Designing a minibinder against a MazF family regulator

How does a small helical protein grip a surface that mixes exposed charges, bare backbone and scattered nonpolar groups? That is the problem posed by this site on a MazF family transcriptional regulator from candidate division MSBL1. Its strands and loops offer a tryptophan, prolines and glycines among acidic and basic side chains, and covering any polar group costs it contact with water.

The target sequence, which may be one domain of the protein: MPYTRGEVVWGPEPFKSVVRPRPWVVLSNEKHPFHGEEYLAATLTTTKRKEVIEIKEEHWIEGGAPKKSYVAPWVIITLKHGDIQEKIGKLKLDFLEKVVEDLKSYISRKND

The 93-residue starting binder: SKEIQREVEKLFKKARKELEKILEKAKKDPNGKEAIKDARRLISWLKIYKEEAPGGAFTKEEAKKILRALKKFFEKQGNEAAKEAEKMLKAMN

Folding the sequences together gives this model.
């Protein structure tokens, strides 16, 4: 079964000599050309950094984090289905709209 | 301290194994939906702790919050691991 938008999954951090798994939230939907095989996902972190988006308790449909957590909307990767270990939660789609809006602001603008 | 952090990590590894057993049993129980939700939440907490605590991301009070949640859940499940969580909480005071 494909992972769905808003699901938080345990998957690898890329481009490291020692791969360690981290939580990622799936942002892509069924229109992704490789949906079911690949997903666009944003990182979750407990480290507050500039421009992160705080995840509040009410944003979790399932799962959760043991302390204040954030999404870094500019940390986007393609996750392969076979590299995802498991689903560990789900976030509300209303919350993800904010993540996507911030991501879009980093990629495109009217006068590019 | 390093000693307390090491003991907490050891307890959390053991607790995760117990949570996974409870989760698998709850999947087969028609009344298991709340236990599934709770176990998955706590498993995710312990995975995050394992990855970030060696880097110093968790305070003593944040570790105690996890321990209190584990104790409460294991008590509800009738699981003896609750006693280990309580013992650790007392040792951290």

Structures and outcomes here are computed, not measured, with each effect resting on a prediction model's score for the interface. The binder starts out meeting the target through helix 2, the following loop and helix 3. Each candidate is compared with the parent, the best design so far, and all substitutions are in the binder.

1. Q: What does F58L do in the loop after helix 2? A: It is predicted to impair binding. Binder F58 lies against target P66 and K67, whereas the leucine candidate has no reliable docked position. A flat aromatic ring probably covers the proline and the lysine's carbon chain better than a smaller, branched group.

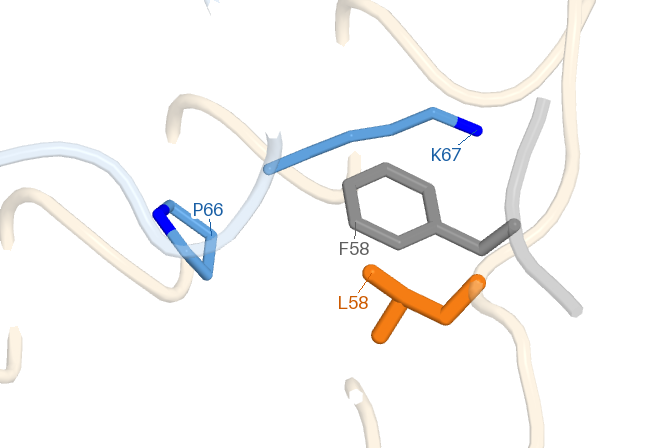
F58L beside target P66 and K67, with the old side chain gray, the new one orange and target residues blue. In every panel, a dashed line is a polar contact in that particular model; some don't hold up in repeat predictions, and the text doesn't count them.

2. Q: How does R41L fare in helix 2? A: The modelled interaction gets stronger, and this candidate becomes the parent. Leucine gives up arginine's salt bridge to target E57 but still touches target G63. Binder K37 gains a salt bridge to target E62 and binder S44 reaches target W10, while binder K47 loses its pairing with target E86. With such mixed changes, the contacts offer no single explanation.

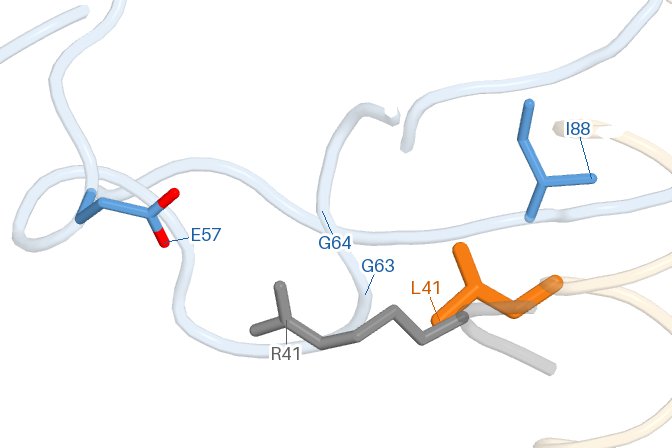
R41L with target E57, G63, G64 and I88.

3. Q: What happens with R40E and E51Y, both in helix 2? A: The candidate is far superior by the score, and both substitutions are carried forward. The binder shifts, and position 51 trades a salt bridge with target R20 for contact with target W10, Q85 and E86, including a hydrogen bond to E86. Tyrosine suits such a mixed patch, offering both a ring and a hydroxyl. Position 40 moves from target E86 to target E62, an awkward meeting of like charges, and binder R16 now pairs with target E86. The tyrosine is an appealing explanation, but its effect is not isolated.

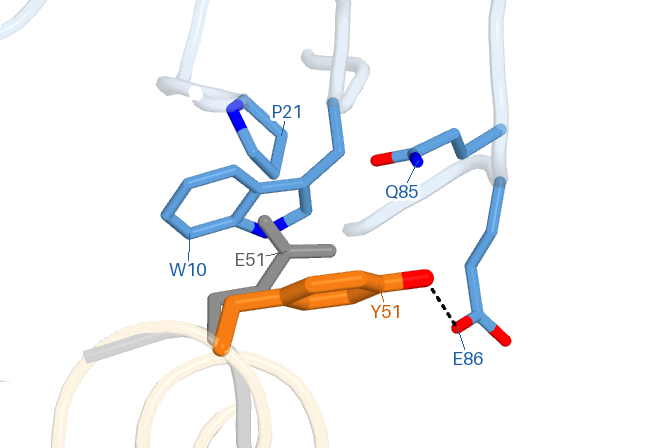
E51Y with target W10, P21, Q85 and E86, the old binder laid onto the new pose.

4. Q: What comes of E40N in helix 2 with E62W in helix 3? A: Predicted binding is greatly reduced. Asparagine removes the like-charge pairing but finds no lasting partner. Tryptophan rests on target P66 and K67, without the salt bridge that binder E62 makes to that lysine. The binder shifts, and its K50 and Y51 lose their polar links to target E86. Added nonpolar surface seems a poor exchange for these interactions.

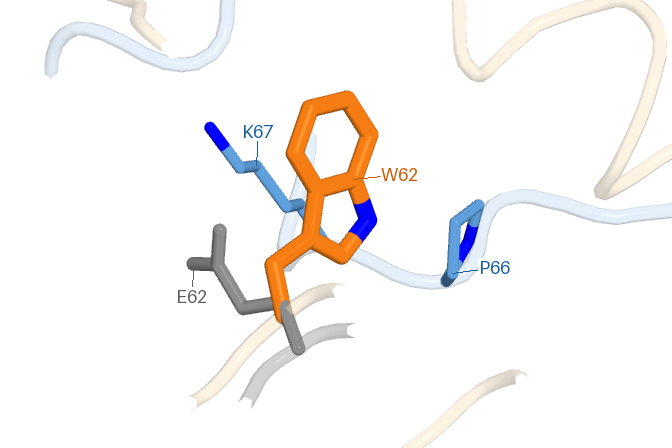
E62W with target P66 and K67.

5. Q: How do K37Y and E40R affect helix 2? A: By the score, the pair is far inferior. In the parent, binder K37 has no stable contact and binder E40 sits near target E62. Arginine might seem a natural partner for that acid, yet the model cannot place the candidate confidently, leaving no contacts to explain the loss.

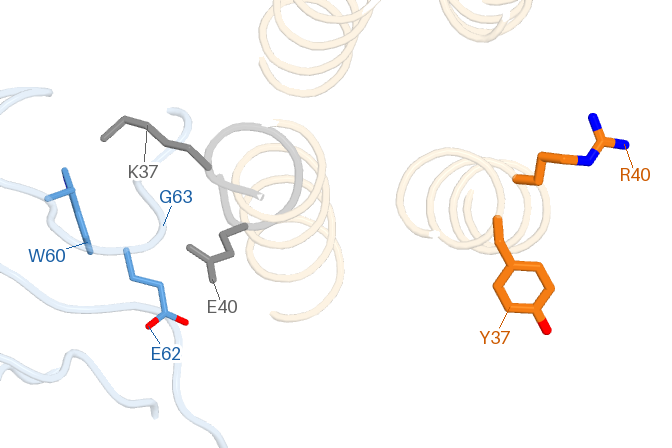
K37Y and E40R with target W60, E62 and G63, the variant laid onto the earlier design's pose.

6. Q: What about E40R together with the loop substitution A57G? A: The modelled interaction gets much weaker. Binder R40 touches target E62 without forming a salt bridge, and position 57 loses its backbone hydrogen bond to target K67. Either change could be responsible, but opposite charges evidently need not pair just because they are close.

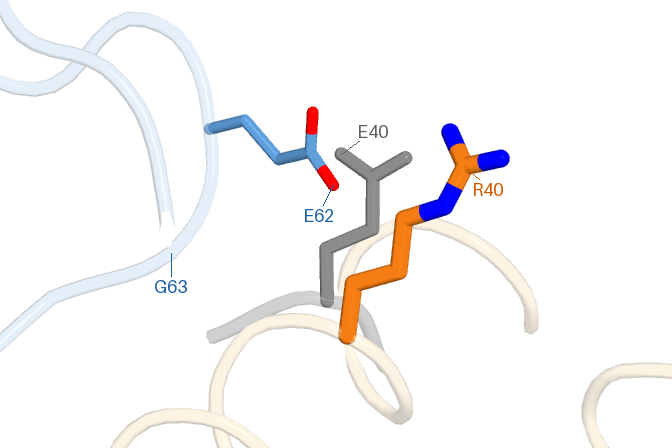
E40R with target E62 and G63.

7. Q: What is the effect of K50R in helix 2 and E62D in helix 3? A: Together they are predicted to impair binding. Arginine drops the salt bridge that binder K50 makes with target E86, while the shorter aspartate keeps the one to target K67. The pose moves, breaking hydrogen bonds from binder W45 to the target A65 backbone and from binder Y51 to target E86. Both charges are conserved, so side-chain reach and shape probably matter.

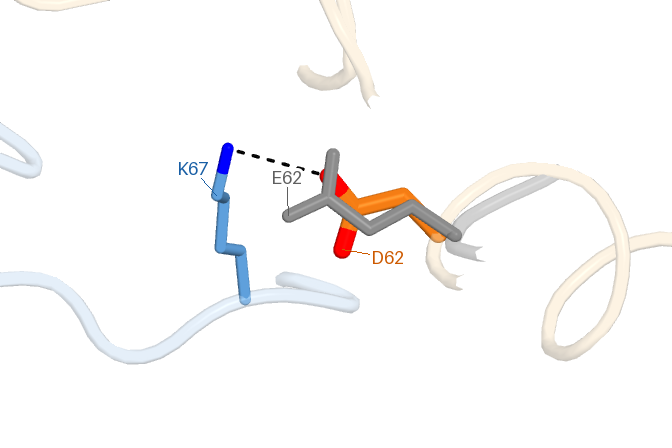
E62D with target K67.

8. Q: How does the loop respond to G55F and A57G? A: Predicted binding is improved, making this the new parent. Binder G55 has no persistent contact, but phenylalanine reaches target R20 and P21, whose flat guanidinium group and proline ring are good surfaces for an aromatic. Binder G57 retains the backbone hydrogen bond to target K67, so glycine does not inevitably break it, and binder E52 gains a salt bridge to target R20. The new ring plausibly helps, though the two substitutions share the credit.

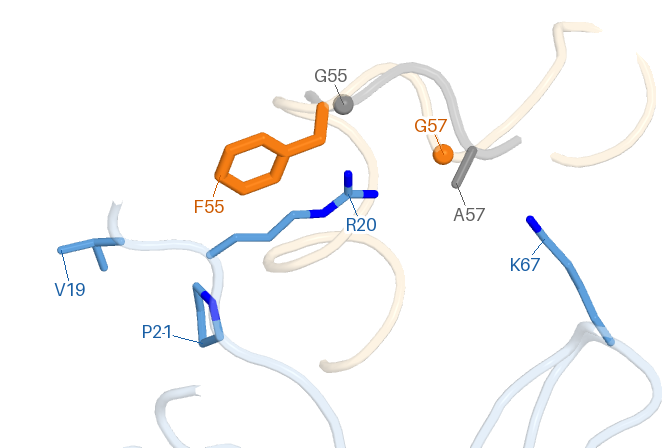
G55F and A57G with target V19, R20, P21 and K67.

9. Q: Where do L41Q and Y51M, in helix 2, leave the design? A: It is far inferior to the parent by the score. Leucine's contact with target G64 gives way to glutamine's glancing approach to target E57, G63 and G64. Methionine still meets target W10 but loses tyrosine's contacts with target Q85 and E86, hydrogen bond included. Salt bridges from binder K50 and E52 also disappear. A flexible nonpolar chain seems to do only part of tyrosine's job.

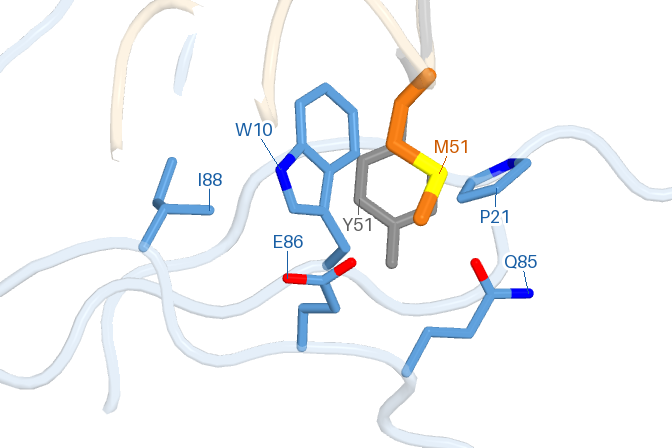
Y51M with target W10, P21, Q85, E86 and I88.

10. Q: What does L41K do on its own? A: Predicted binding is essentially unchanged, and the parent stays. In place of leucine's contact with target G64, lysine touches target G63 and makes a salt bridge to target E57. That pairing brings no net gain, perhaps because water already satisfies both charges. It also argues against crediting the earlier R41L result simply to removing a positive charge.

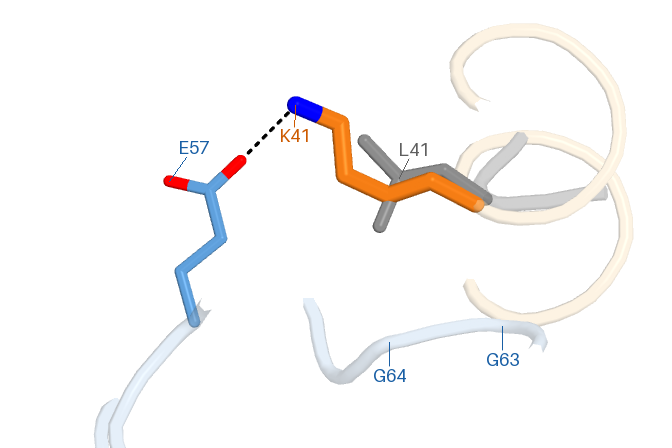
L41K with target E57, G63 and G64.

11. Q: How do K47R in helix 2 and E62R in helix 3 fare? A: They are predicted to impair binding severely, and no dependable pose emerges. In the parent, binder K47 lies along target E86 and I88, pairs with the acid and hydrogen-bonds to the target K87 backbone. Binder E62 pairs with target K67. Arginine could disturb the first arrangement and turn the second into repulsion, but their effects cannot be separated.

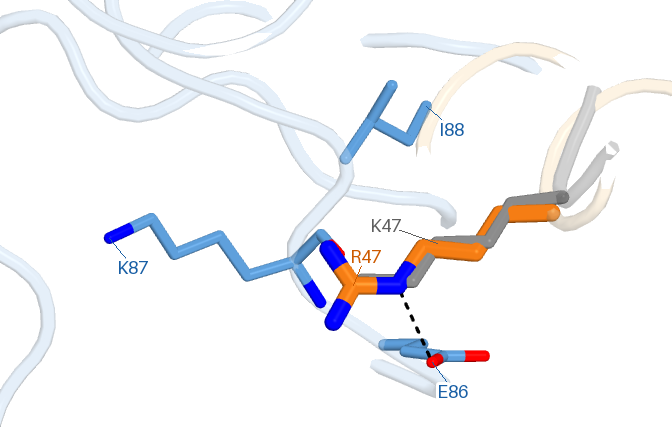
K47R with target E86, K87 and I88.

12. Q: What follows from Y51W and E52D in helix 2? A: The modelled interaction gets far weaker. The binder shifts, and tryptophan holds none of tyrosine's contacts with target W10, Q85 and E86. Aspartate only grazes target R20, whereas binder E52 forms a salt bridge there and touches target W10. The larger ring may fit poorly, the shorter acid may fall short, or both.

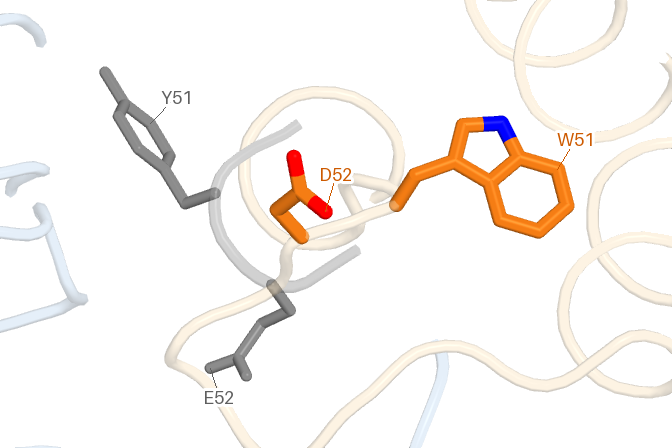
Y51W and E52D, the old binder laid onto the new pose, with no target residue near enough to draw.

13. Q: What happens with F58I in the loop and K65Q in helix 3? A: Predicted binding is sharply reduced. Isoleucine leaves target P66 and merely brushes target K67, while glutamine loses the hydrogen bond from binder K65 to the target P66 backbone. Despite that second change, the result agrees with F58L in suggesting that a branched aliphatic group is a poor stand-in for this ring.

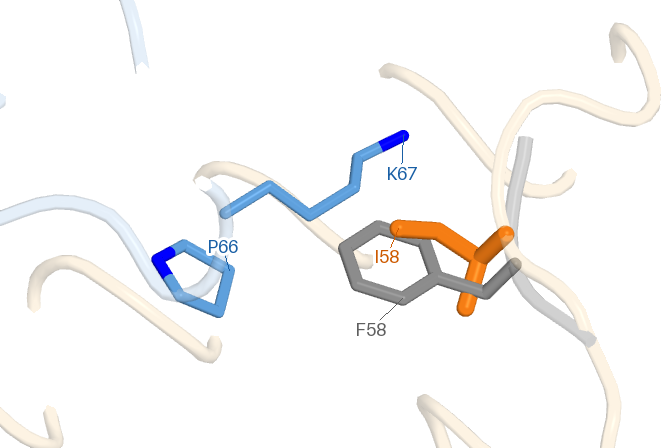
F58I with target P66 and K67.

14. Q: What about W45V in helix 2 with E62Y in helix 3? A: The score rates this candidate far inferior, and its docking is uncertain. Binder W45 covers target A65 and P66 and hydrogen-bonds to the A65 backbone. Valine is much smaller and has no side-chain donor, while tyrosine cannot reproduce the salt bridge from binder E62 to target K67. Either loss could loosen the hold on this target loop.

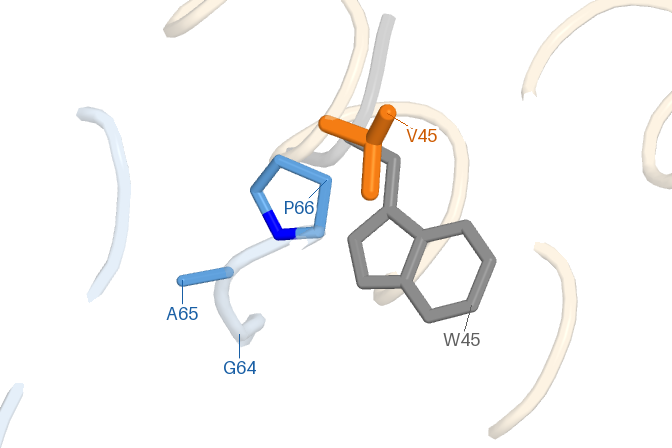
W45V with target G64, A65 and P66.

15. Q: How does L41S compare with the parent? A: Predicted binding stays about the same, so leucine is kept. Serine makes only faint contact with target G63 and G64, where leucine rests against G64. Since a small polar residue does about as well, leucine's packing appears to contribute little in this parent.

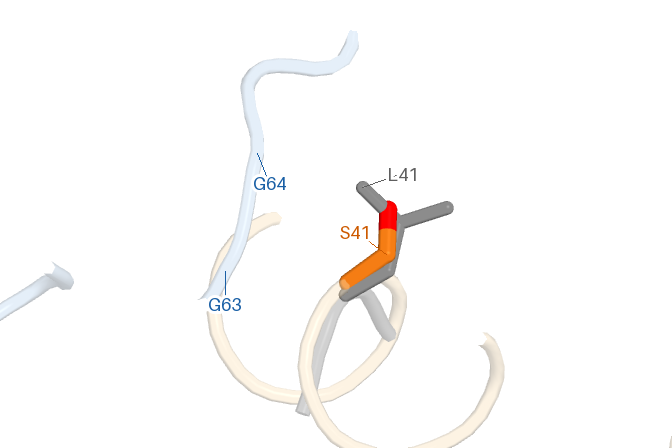
L41S with target G63 and G64.

16. Q: What is the effect of Y51F in helix 2 and K65M in helix 3? A: The modelled interaction weakens greatly. Phenylalanine keeps target W10 but, lacking the hydroxyl, loses the hydrogen bond to target E86, along with packing on target Q85 and E86. Methionine touches target P66 without lysine's hydrogen bond to its backbone. Binder W45 also loses its bond to target A65. These polar links may help position the binder, though neither substitution is tested alone.

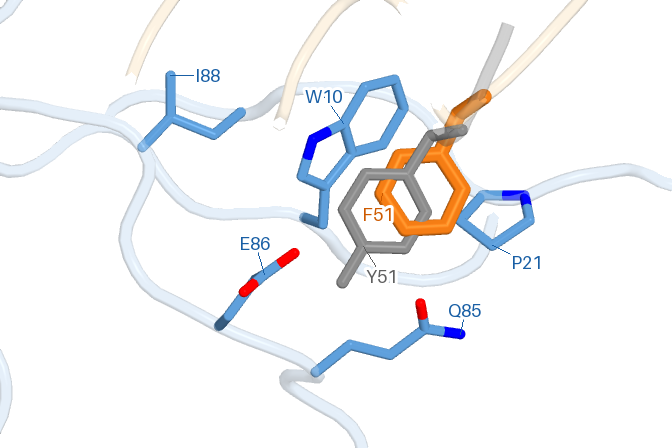
Y51F with target W10, P21, Q85, E86 and I88.

17. Q: What does L41F do in helix 2? A: It is predicted to impair binding. The ring extends leucine's contact with target G64 to target E57 and G63, so touching more of the target is no guarantee of improvement. Given that lysine and serine are tolerated, a rigid, bulky ring may sit badly against this acid and exposed backbone.

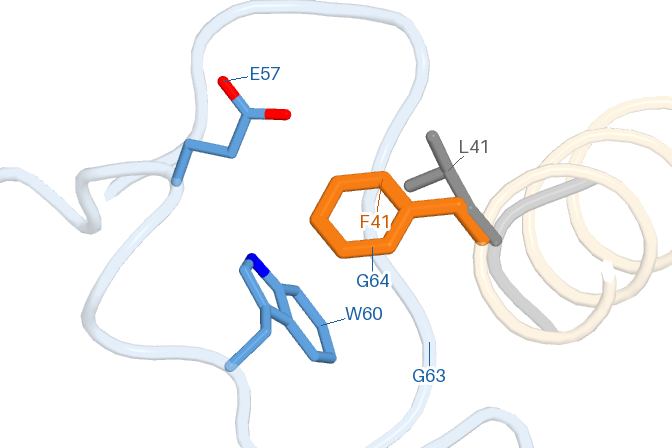
L41F with target E57, W60, G63 and G64.

18. Q: How does I48F fare in helix 2? A: The score is roughly level, and the parent is retained. Phenylalanine preserves isoleucine's contacts with target W10, A65, P66 and I88 and adds target P23. Meanwhile binder K47 leaves target I88, and binder E52 loses its salt bridge to target R20. This nonpolar patch seems to accept either shape, with gains and losses perhaps cancelling.

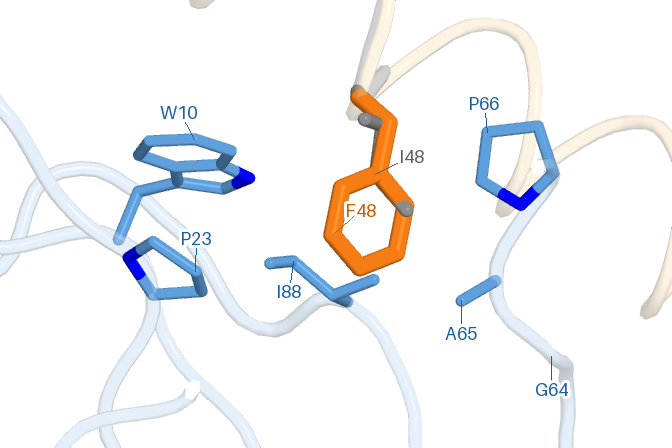
I48F with target W10, P23, G64, A65, P66 and I88.

19. Q: What comes of W45Y in helix 2? A: Predicted binding is little changed, so tryptophan stays. Tyrosine covers target A65 and P66 and adds G64, but lacks tryptophan's hydrogen bond to the A65 backbone. Binder K65 also loses its bond to target P66, while binder S44 gains one to target G64. Aromatic coverage may matter more here than any particular hydrogen bond.

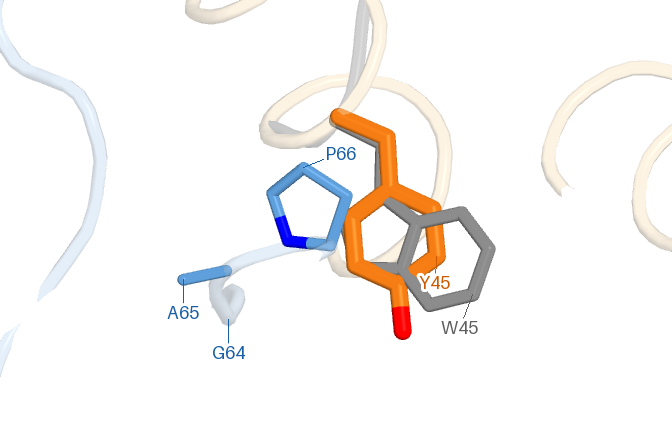
W45Y with target G64, A65 and P66.

The best design overall is candidate 8, which carries R40E, R41L, E51Y, G55F and A57G. It is far superior to the starting binder by the score, and its interface is predicted with confidence.

Its sequence: SKEIQREVEKLFKKARKELEKILEKAKKDPNGKEAIKDAELLISWLKIYKYEAPFGGFTKEEAKKILRALKKFFEKQGNEAAKEAEKMLKAMN

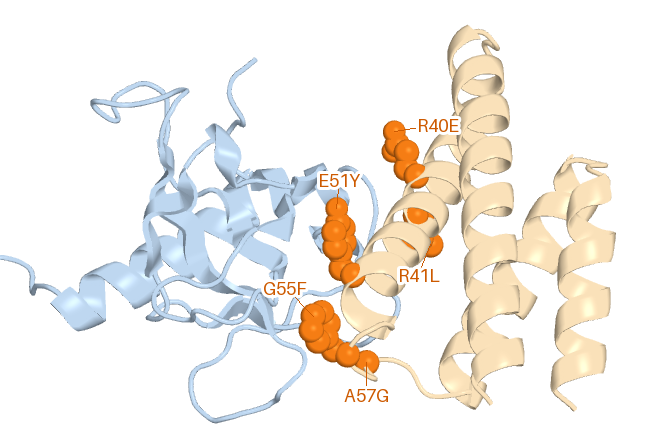
The whole final complex, with the target pale blue, the binder pale orange and side chains that differ from the start as orange spheres.

So what does this target want? The predictions favor a nonpolar core bordered by well-placed polar groups. Binder position 48 takes isoleucine or phenylalanine against target W10, A65, P66 and I88. Position 45 takes tryptophan or tyrosine over target A65 and P66, and position 58 favors phenylalanine against target P66 and K67. Tyrosine at binder position 51 spans target W10 and E86, and phenylalanine at 55 covers target R20 and P21, although both are only tested alongside other substitutions.

Around that core, the favored design sets binder R16, K47 and K50 against target E86, binder E52 against target R20, and binder E62 against target K67. Binder position 41 is permissive, accepting leucine, lysine or serine.

The predictions argue against phenylalanine at binder position 41 and branched aliphatic residues at 58. They also urge caution over replacing binder E40, Y51 or E62, even with similar residues: every candidate that does so is inferior by the score, though each carries a second substitution.